# Side-chain replacements in a minibinder against a Deinococcus barstar family protein

The binder covers a patch of a barstar family protein from Deinococcus formed by a short helix, the loops flanking it and the start of the chain. This surface mixes hydrophobic side chains with charged ones. The binder is 67 residues long and meets it with its second and third helices. All structures and effects on binding described here are computed predictions, not laboratory measurements.

Target sequence: MMDFPHTDELPSGLQPAPAEPRLWAAGARLMFRELELQHVQDKDDLMQALGRDLTLPPHFGHNWDALYDVLSDPATARPEAIHLCHLEAFRTAHPKLAADLLDVLLDAQSERARSGVGLWLLT

Starting binder sequence: SPAEREAEAEALRDAKALEEKVRRSGNLEGLYAEMASVIERLLAMPPGSPKVEEAKEIMFDIFERYN

Modelled complex:
């Protein structure tokens, strides 16, 4: 029996990335994105990386409320995995910015779980 | 090992067979479980084998084109 997530196993919290996260996501029928945090130095860098790497709308407001709204929008949400690349190094280098980011991501994940459209956050 | 090489060859044959089924039907309806099964087998294999990498590319192409 395959160990892929089902719609009734909606995720909560961060989880370790599998060895091949893109292939795993395809098998689980999830949209897959990688957020690269390696070169993010400040909030402006982070908002640009979010817009680029998560393919956010072109007029995405570069603030935490806008990020939450886009990630939790029921009109556009679909089952999705986001691999947070180099998260631990980012947490070490920019602890407050990382905490703010994760708060928004976890809040959006919780809201999507309530609406039935999972968001897997892979580290 | 000969057993590992045979498993890799089998996974590639199954990926190609699935690709042909999807091409004939024009969609993944009724084939998602087969796709997931092939992917599960590939995930259990060491990366880097040419057959394994070719089979993975077939799975990505099917998913992106027909999902």
């Amino acid at each position: 029996m395959m160990d892929f997530p089902h719609t009734d196993e909606l995720p909560s919290g961060l989880q370790p990335a599998p060895a091949e996260p893109r292939l795993w996501a395809a098998g689980a029928r999830l949209m897959f994105r990688e957020l690269e945090l390696q070169h993010v130095q400040d909030k402006d860098d982070l908002m640009q990386a979010l817009g680029r790497d998560l393919t956010l709308p072109p007029h995405f407001g570069h603030n935490w409320d806008a990020l939450y709204d886009v990630l939790s929008d029921p009109a556009t949400a679909r089952p999705e995995a986001i691999h947070l690349c180099h998260l631990e190094a980012f947490r070490t280098a920019h602890p407050k910015l990382a905490a703010d980011l994760l708060d928004v991501l976890l809040d959006a994940q919780s809201e999507r779980a309530r609406s039935g459209v999972g968001l897997w956050l892979l580290t | 090992s000969p057993a590992e090489r045979e498993a890799e060859a089998e996974a590639l044959r199954d990926a190609k067979a699935l690709e042909e089924k999807v091409r004939r039907s024009g969609n993944l309806e009724g084939l998602y479980a087969e796709m997931a099964s092939v992917i599960e087998r590939l995930l259990a294999m060491p990366p880097g084998s040419p057959k394994v990498e070719e089979a993975k590319e077939i799975m990505f192409d099917i998913f992106e084109r027909y999902n």

Each candidate makes one replacement in the running best, initially the starting design, and is compared with it.

## 1. Binder position 43

The first candidate changes leucine 43 to arginine. In the binder's second helix, Leu43 rests against target Phe4, Glu20, Leu23 and Trp24.

The replacement is predicted to impair binding. Arg43 keeps Leu23 and Trp24 and hydrogen-bonds to the backbone of target Ala19, while binder Tyr32 gains a hydrogen bond to target Arg29. These bonds apparently do not make up for the lost packing against Phe4 and Glu20.

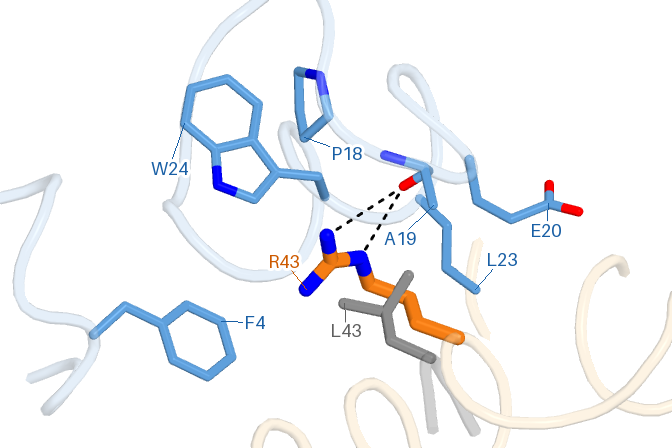
Leucine 43 to arginine near target Phe4, Ala19, Glu20, Leu23 and Trp24, with the old side chain gray, the new one orange and target residues blue. Each close-up shows one of several predicted models, with close polar atoms joined by dashes; the discussion ignores those that don't recur across predictions.

## 2. Binder position 43

Changing leucine 43 to lysine puts another positive side chain in the site bordered by target Phe4, Glu20, Leu23 and Trp24.

Predicted binding is impaired. Lys43 retains only Leu23, and the binder shifts, making new contacts elsewhere with target Met2, Ala26 and Arg78. Despite the nearby Glu20, this site seems to prefer a branched hydrocarbon to a long, charged chain.

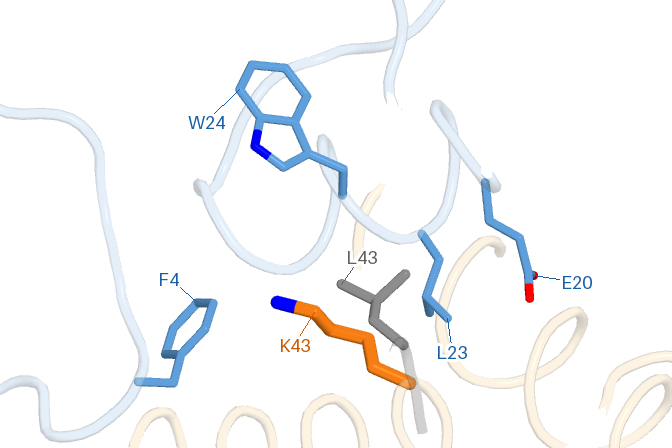
Leucine 43 to lysine, with target Phe4, Glu20, Leu23 and Trp24.

## 3. Binder position 39

This candidate changes isoleucine 39 to tyrosine. Ile39 lies a helical turn from Leu43, nestled among target Phe4, Leu23, Ala26 and Gly27.

The change is predicted to impair binding severely. No reliable placement of the binder emerges, so new contacts cannot be described. A large aromatic ring may not fit so close to the target helix.

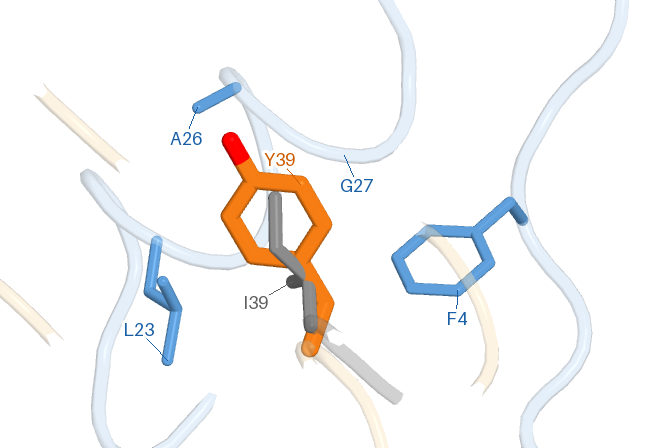
Isoleucine 39 to tyrosine, with target Phe4, Leu23, Ala26 and Gly27.

## 4. Binder position 39

Next comes isoleucine 39 to glutamate, at the same contact with target Phe4, Leu23, Ala26 and Gly27.

Binding is predicted to be greatly impaired, and the modelled complex is uncertain. A carboxylate here would probably give up water without finding a positive partner among these nonpolar neighbours.

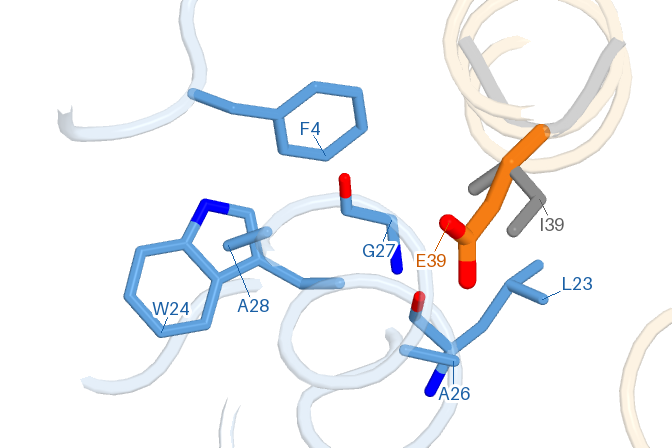
Isoleucine 39 to glutamate, laid onto the earlier design's pose, with target Phe4, Leu23, Trp24, Ala26, Gly27 and Ala28.

## 5. Binder position 36

The replacement is alanine 36 to leucine. The small Ala36 side chain, also in the second helix, touches target Phe4.

Leucine is predicted to impair binding. It leaves Phe4 for target Gly27, whose backbone also gains a hydrogen bond from binder Tyr32. Trading an aromatic neighbour for a glycine may be a poor exchange for a hydrophobic group.

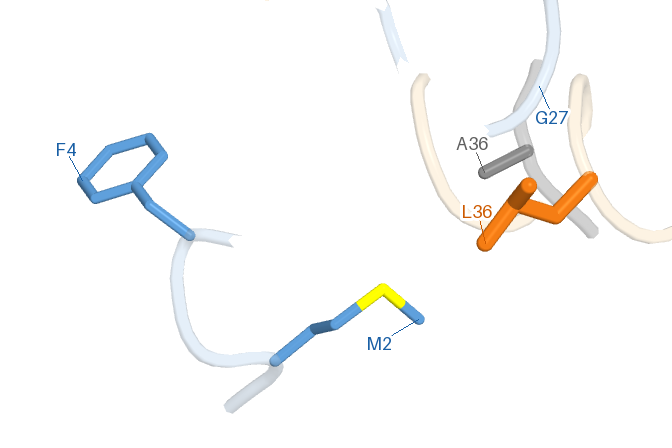
Alanine 36 to leucine, with target Met2, Phe4 and Gly27.

## 6. Binder position 36

With alanine 36 to valine, a short, branched side chain replaces the methyl group that meets target Phe4.

The prediction is impaired binding. Val36 still touches Phe4, so the contacts do not explain the result. Valine suits helices less well than alanine, which may contribute. The running best keeps Ala36.

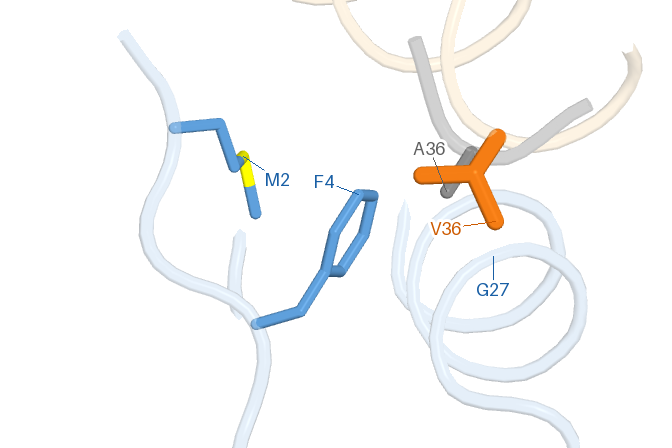
Alanine 36 to valine, with target Met2, Phe4 and Gly27.

## 7. Binder position 39

Changing isoleucine 39 to threonine shortens the side chain that sits among target Phe4, Leu23, Ala26 and Gly27.

This is predicted to impair binding sharply, leaving no dependable binding arrangement. Threonine keeps isoleucine's branching but is smaller and polar. Together with tyrosine and glutamate, it suggests that the site needs both the size and the nonpolar character of isoleucine.

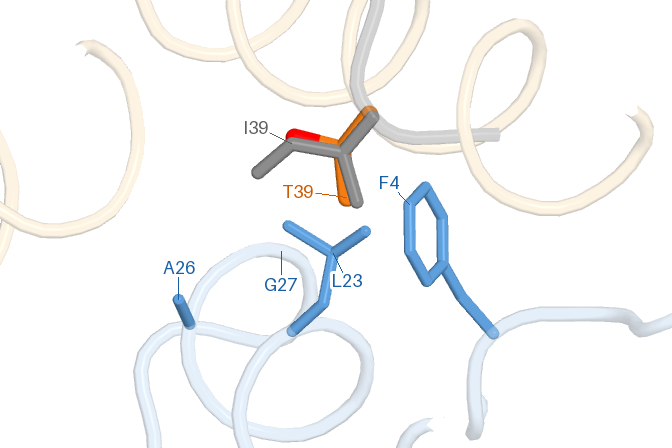
Isoleucine 39 to threonine, with target Phe4, Leu23, Ala26 and Gly27.

## 8. Binder position 40

This candidate changes glutamate 40 to isoleucine. Glu40 lies against Met1 and Met2 at the start of the target chain.

Predicted binding is essentially unchanged. Ile40 touches target Met2 and Phe4 instead. Chain ends are often mobile, so a more hydrophobic partner may gain little here. Glu40 stays.

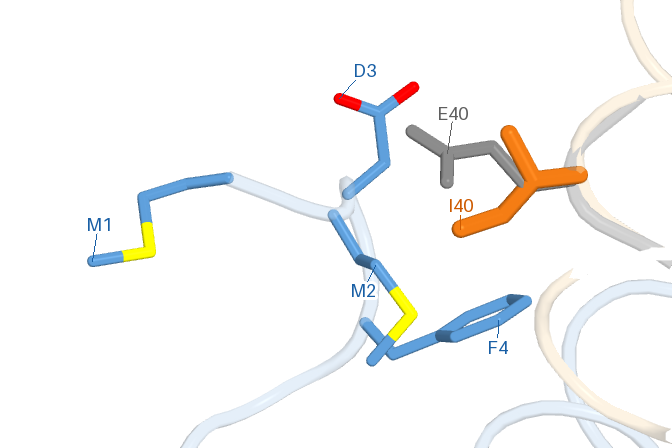
Glutamate 40 to isoleucine, with target Met1, Met2, Asp3 and Phe4.

## 9. Binder position 36

Here alanine 36 to glutamine lengthens the side chain facing target Phe4.

The replacement is predicted to improve binding. Gln36 keeps Phe4, reaches target Gly27 and hydrogen-bonds to its backbone. Glycine leaves the backbone accessible, and glutamine's amide can use it as leucine and valine cannot, which likely explains the difference. Gln36 enters the running best.

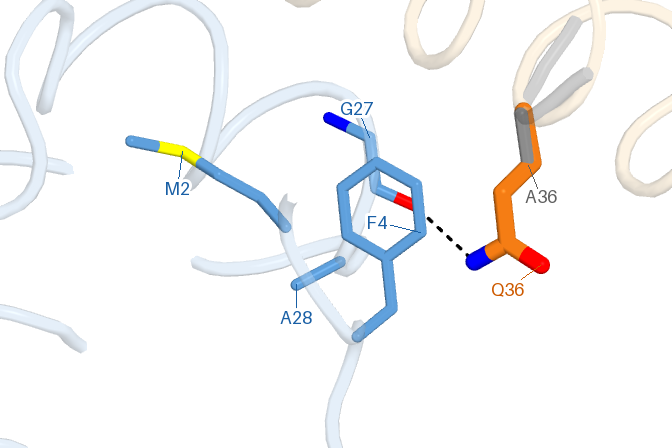
Alanine 36 to glutamine, with target Met2, Phe4, Gly27 and Ala28.

## 10. Binder position 60

In the binder's third helix, the replacement is phenylalanine 60 to glutamine. Phe60 lies across target Arg22 and Leu23.

Glutamine here is predicted to impair binding. It touches the same residues, but probably covers them less well than a flat ring. Binder Lys56 now packs against target Glu20, and binder Glu53 also approaches Glu20, bringing negative charges together.

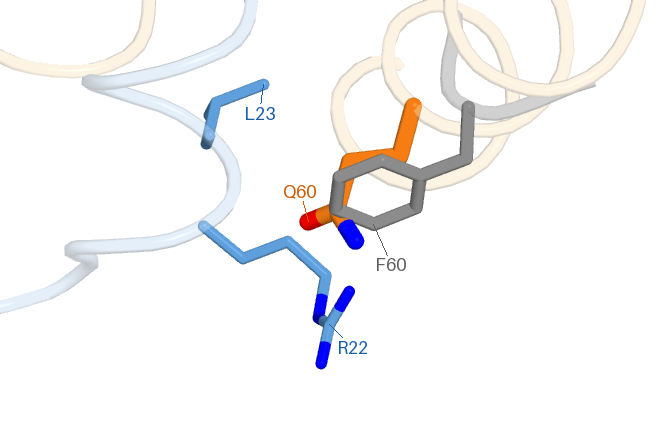
Phenylalanine 60 to glutamine, with target Arg22 and Leu23.

## 11. Binder position 56

This candidate changes lysine 56 to tyrosine. Lys56 forms a salt bridge with target Glu20 and leans on target Leu23.

A large impairment of binding is predicted, with no trustworthy position for the binder. Lysine offers a charged tip to Glu20 and a hydrocarbon stem to Leu23. Tyrosine cannot form the salt bridge, and its bulk may add to the cost.

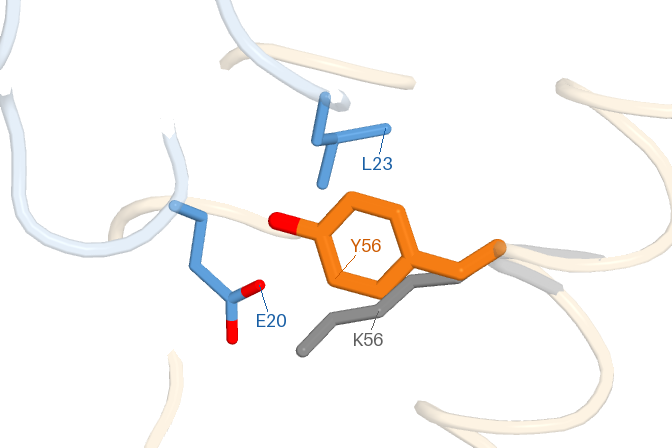
Lysine 56 to tyrosine, laid onto the earlier design's pose, with target Glu20 and Leu23.

## 12. Binder position 47

The change of proline 47 to lysine falls in a binder loop, where the proline only grazes target Glu20.

It is predicted to leave binding about the same. Lys47 lies against Glu20 without forming a salt bridge, and such a peripheral contact probably adds little. Pro47 is retained.

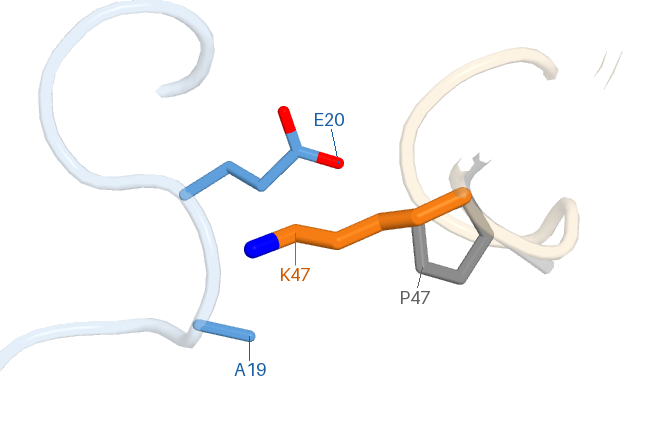
Proline 47 to lysine, with target Ala19 and Glu20.

## 13. Binder position 32

Changing tyrosine 32 to phenylalanine removes the hydroxyl from a second-helix ring that rests on target Arg29.

Binding is predicted to improve. Binder Phe32 keeps Arg29 and adds target Gly27. Elsewhere, binder Glu29 forms a salt bridge with target Arg29, while binder Ile39 loses touch with target Phe4. The plain ring may settle closer to the target, favoring the new charge pair. The running best now carries Phe32 and Gln36.

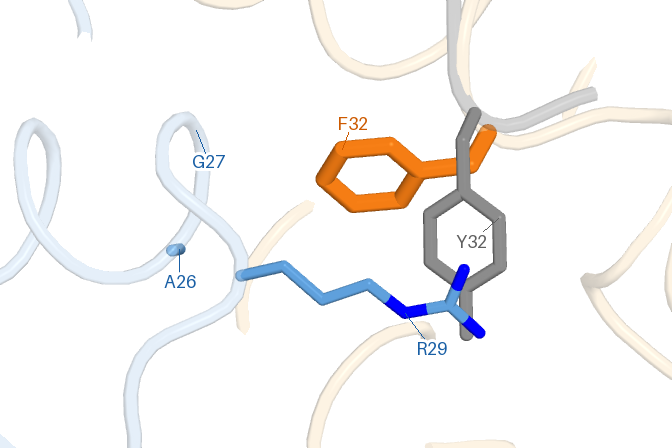
Tyrosine 32 to phenylalanine, with target Ala26, Gly27 and Arg29.

## 14. Binder position 60

With phenylalanine 60 to tryptophan, a larger ring takes the place over target Arg22 and Leu23.

The candidate is predicted to impair binding greatly. Trp60 keeps Arg22 but leaves Leu23 for Ala26 and the target's own Phe32. Binder Glu64 loses its salt bridge with Arg22, and binder Glu53 nears the like-charged target Glu20. The extra bulk seems to disturb the third helix, outweighing added packing by binder Ile39 and Lys56.

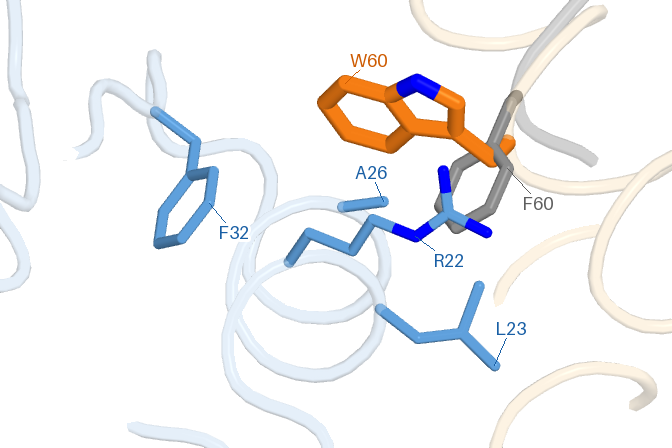
Phenylalanine 60 to tryptophan, with target Arg22, Leu23, Ala26 and Phe32.

## 15. Binder position 60

The replacement phenylalanine 60 to lysine exchanges the ring on target Arg22 and Leu23 for a flexible, charged chain.

Predicted binding is strongly impaired. Lys60 touches both residues but brings a positive charge beside Arg22. Binder Ile39 regains target Phe4, yet binder Asn67 loses a hydrogen bond to target Arg29, and binder Glu53 again approaches target Glu20. All the variants here suggest that phenylalanine's size and nonpolar face suit the site.

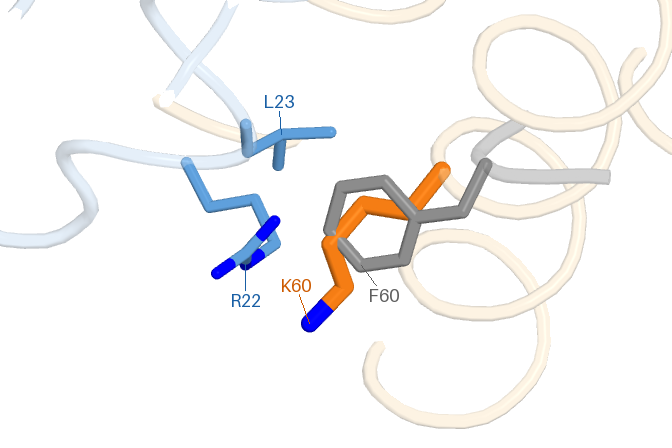
Phenylalanine 60 to lysine, with target Arg22 and Leu23.

## 16. Binder position 42

This candidate changes leucine 42 to phenylalanine. Leu42, in the second helix, only brushes target Leu23.

The replacement is predicted to impair binding severely. Phe42 makes the same marginal contact, so the interface offers no explanation. The ring might disrupt packing within the binder.

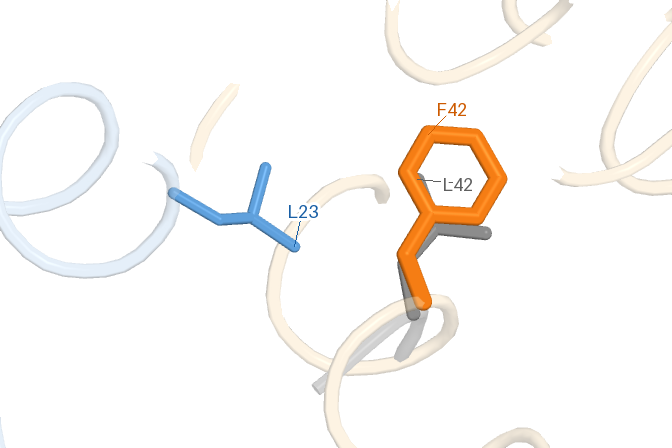
Leucine 42 to phenylalanine, with target Leu23.

## What the predictions favor

The best design overall is candidate 13, combining alanine 36 to glutamine with tyrosine 32 to phenylalanine. It is predicted to bind far better than the starting design, and its interface is modelled with confidence.

Final binder sequence: SPAEREAEAEALRDAKALEEKVRRSGNLEGLFAEMQSVIERLLAMPPGSPKVEEAKEIMFDIFERYN

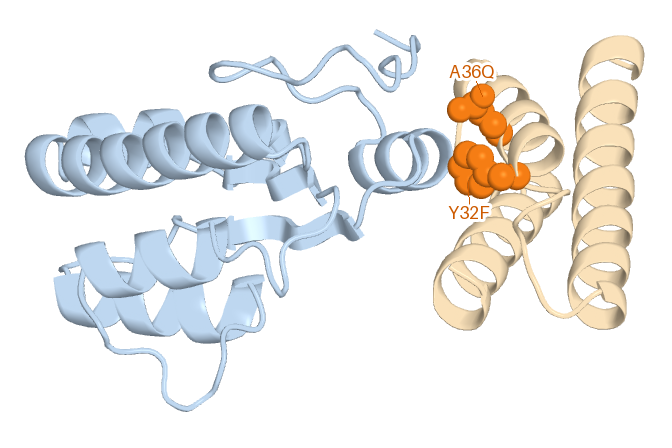
The final complex, with the target pale blue, the binder pale orange and the side chains that differ from the start as orange spheres.

The predictions favor a hydrophobic centre around target Leu23, built from medium-sized aliphatic side chains at binder Ile39 and Leu43 and a phenyl ring at Phe60. Near target Gly27, they favor a plain aromatic ring at binder position 32 and, at 36, a glutamine that can hydrogen-bond to the backbone. Binder Phe63, which is not varied, covers target Ala26, Arg29 and Leu30.

Complementary charges surround this centre: binder Lys56 pairs with target Glu20, binder Glu64 with target Arg22, and binder Glu29 with target Arg29, which also hydrogen-bonds to binder Asn67. Of these binder residues, only Lys56 is tested directly.

The predictions argue against charged or polar side chains in the centre, larger rings at binder positions 39, 42 and 60, leucine or valine at 36, and tyrosine in place of Lys56. Binder positions 40 and 47 tolerate the replacements tried, without a predicted gain.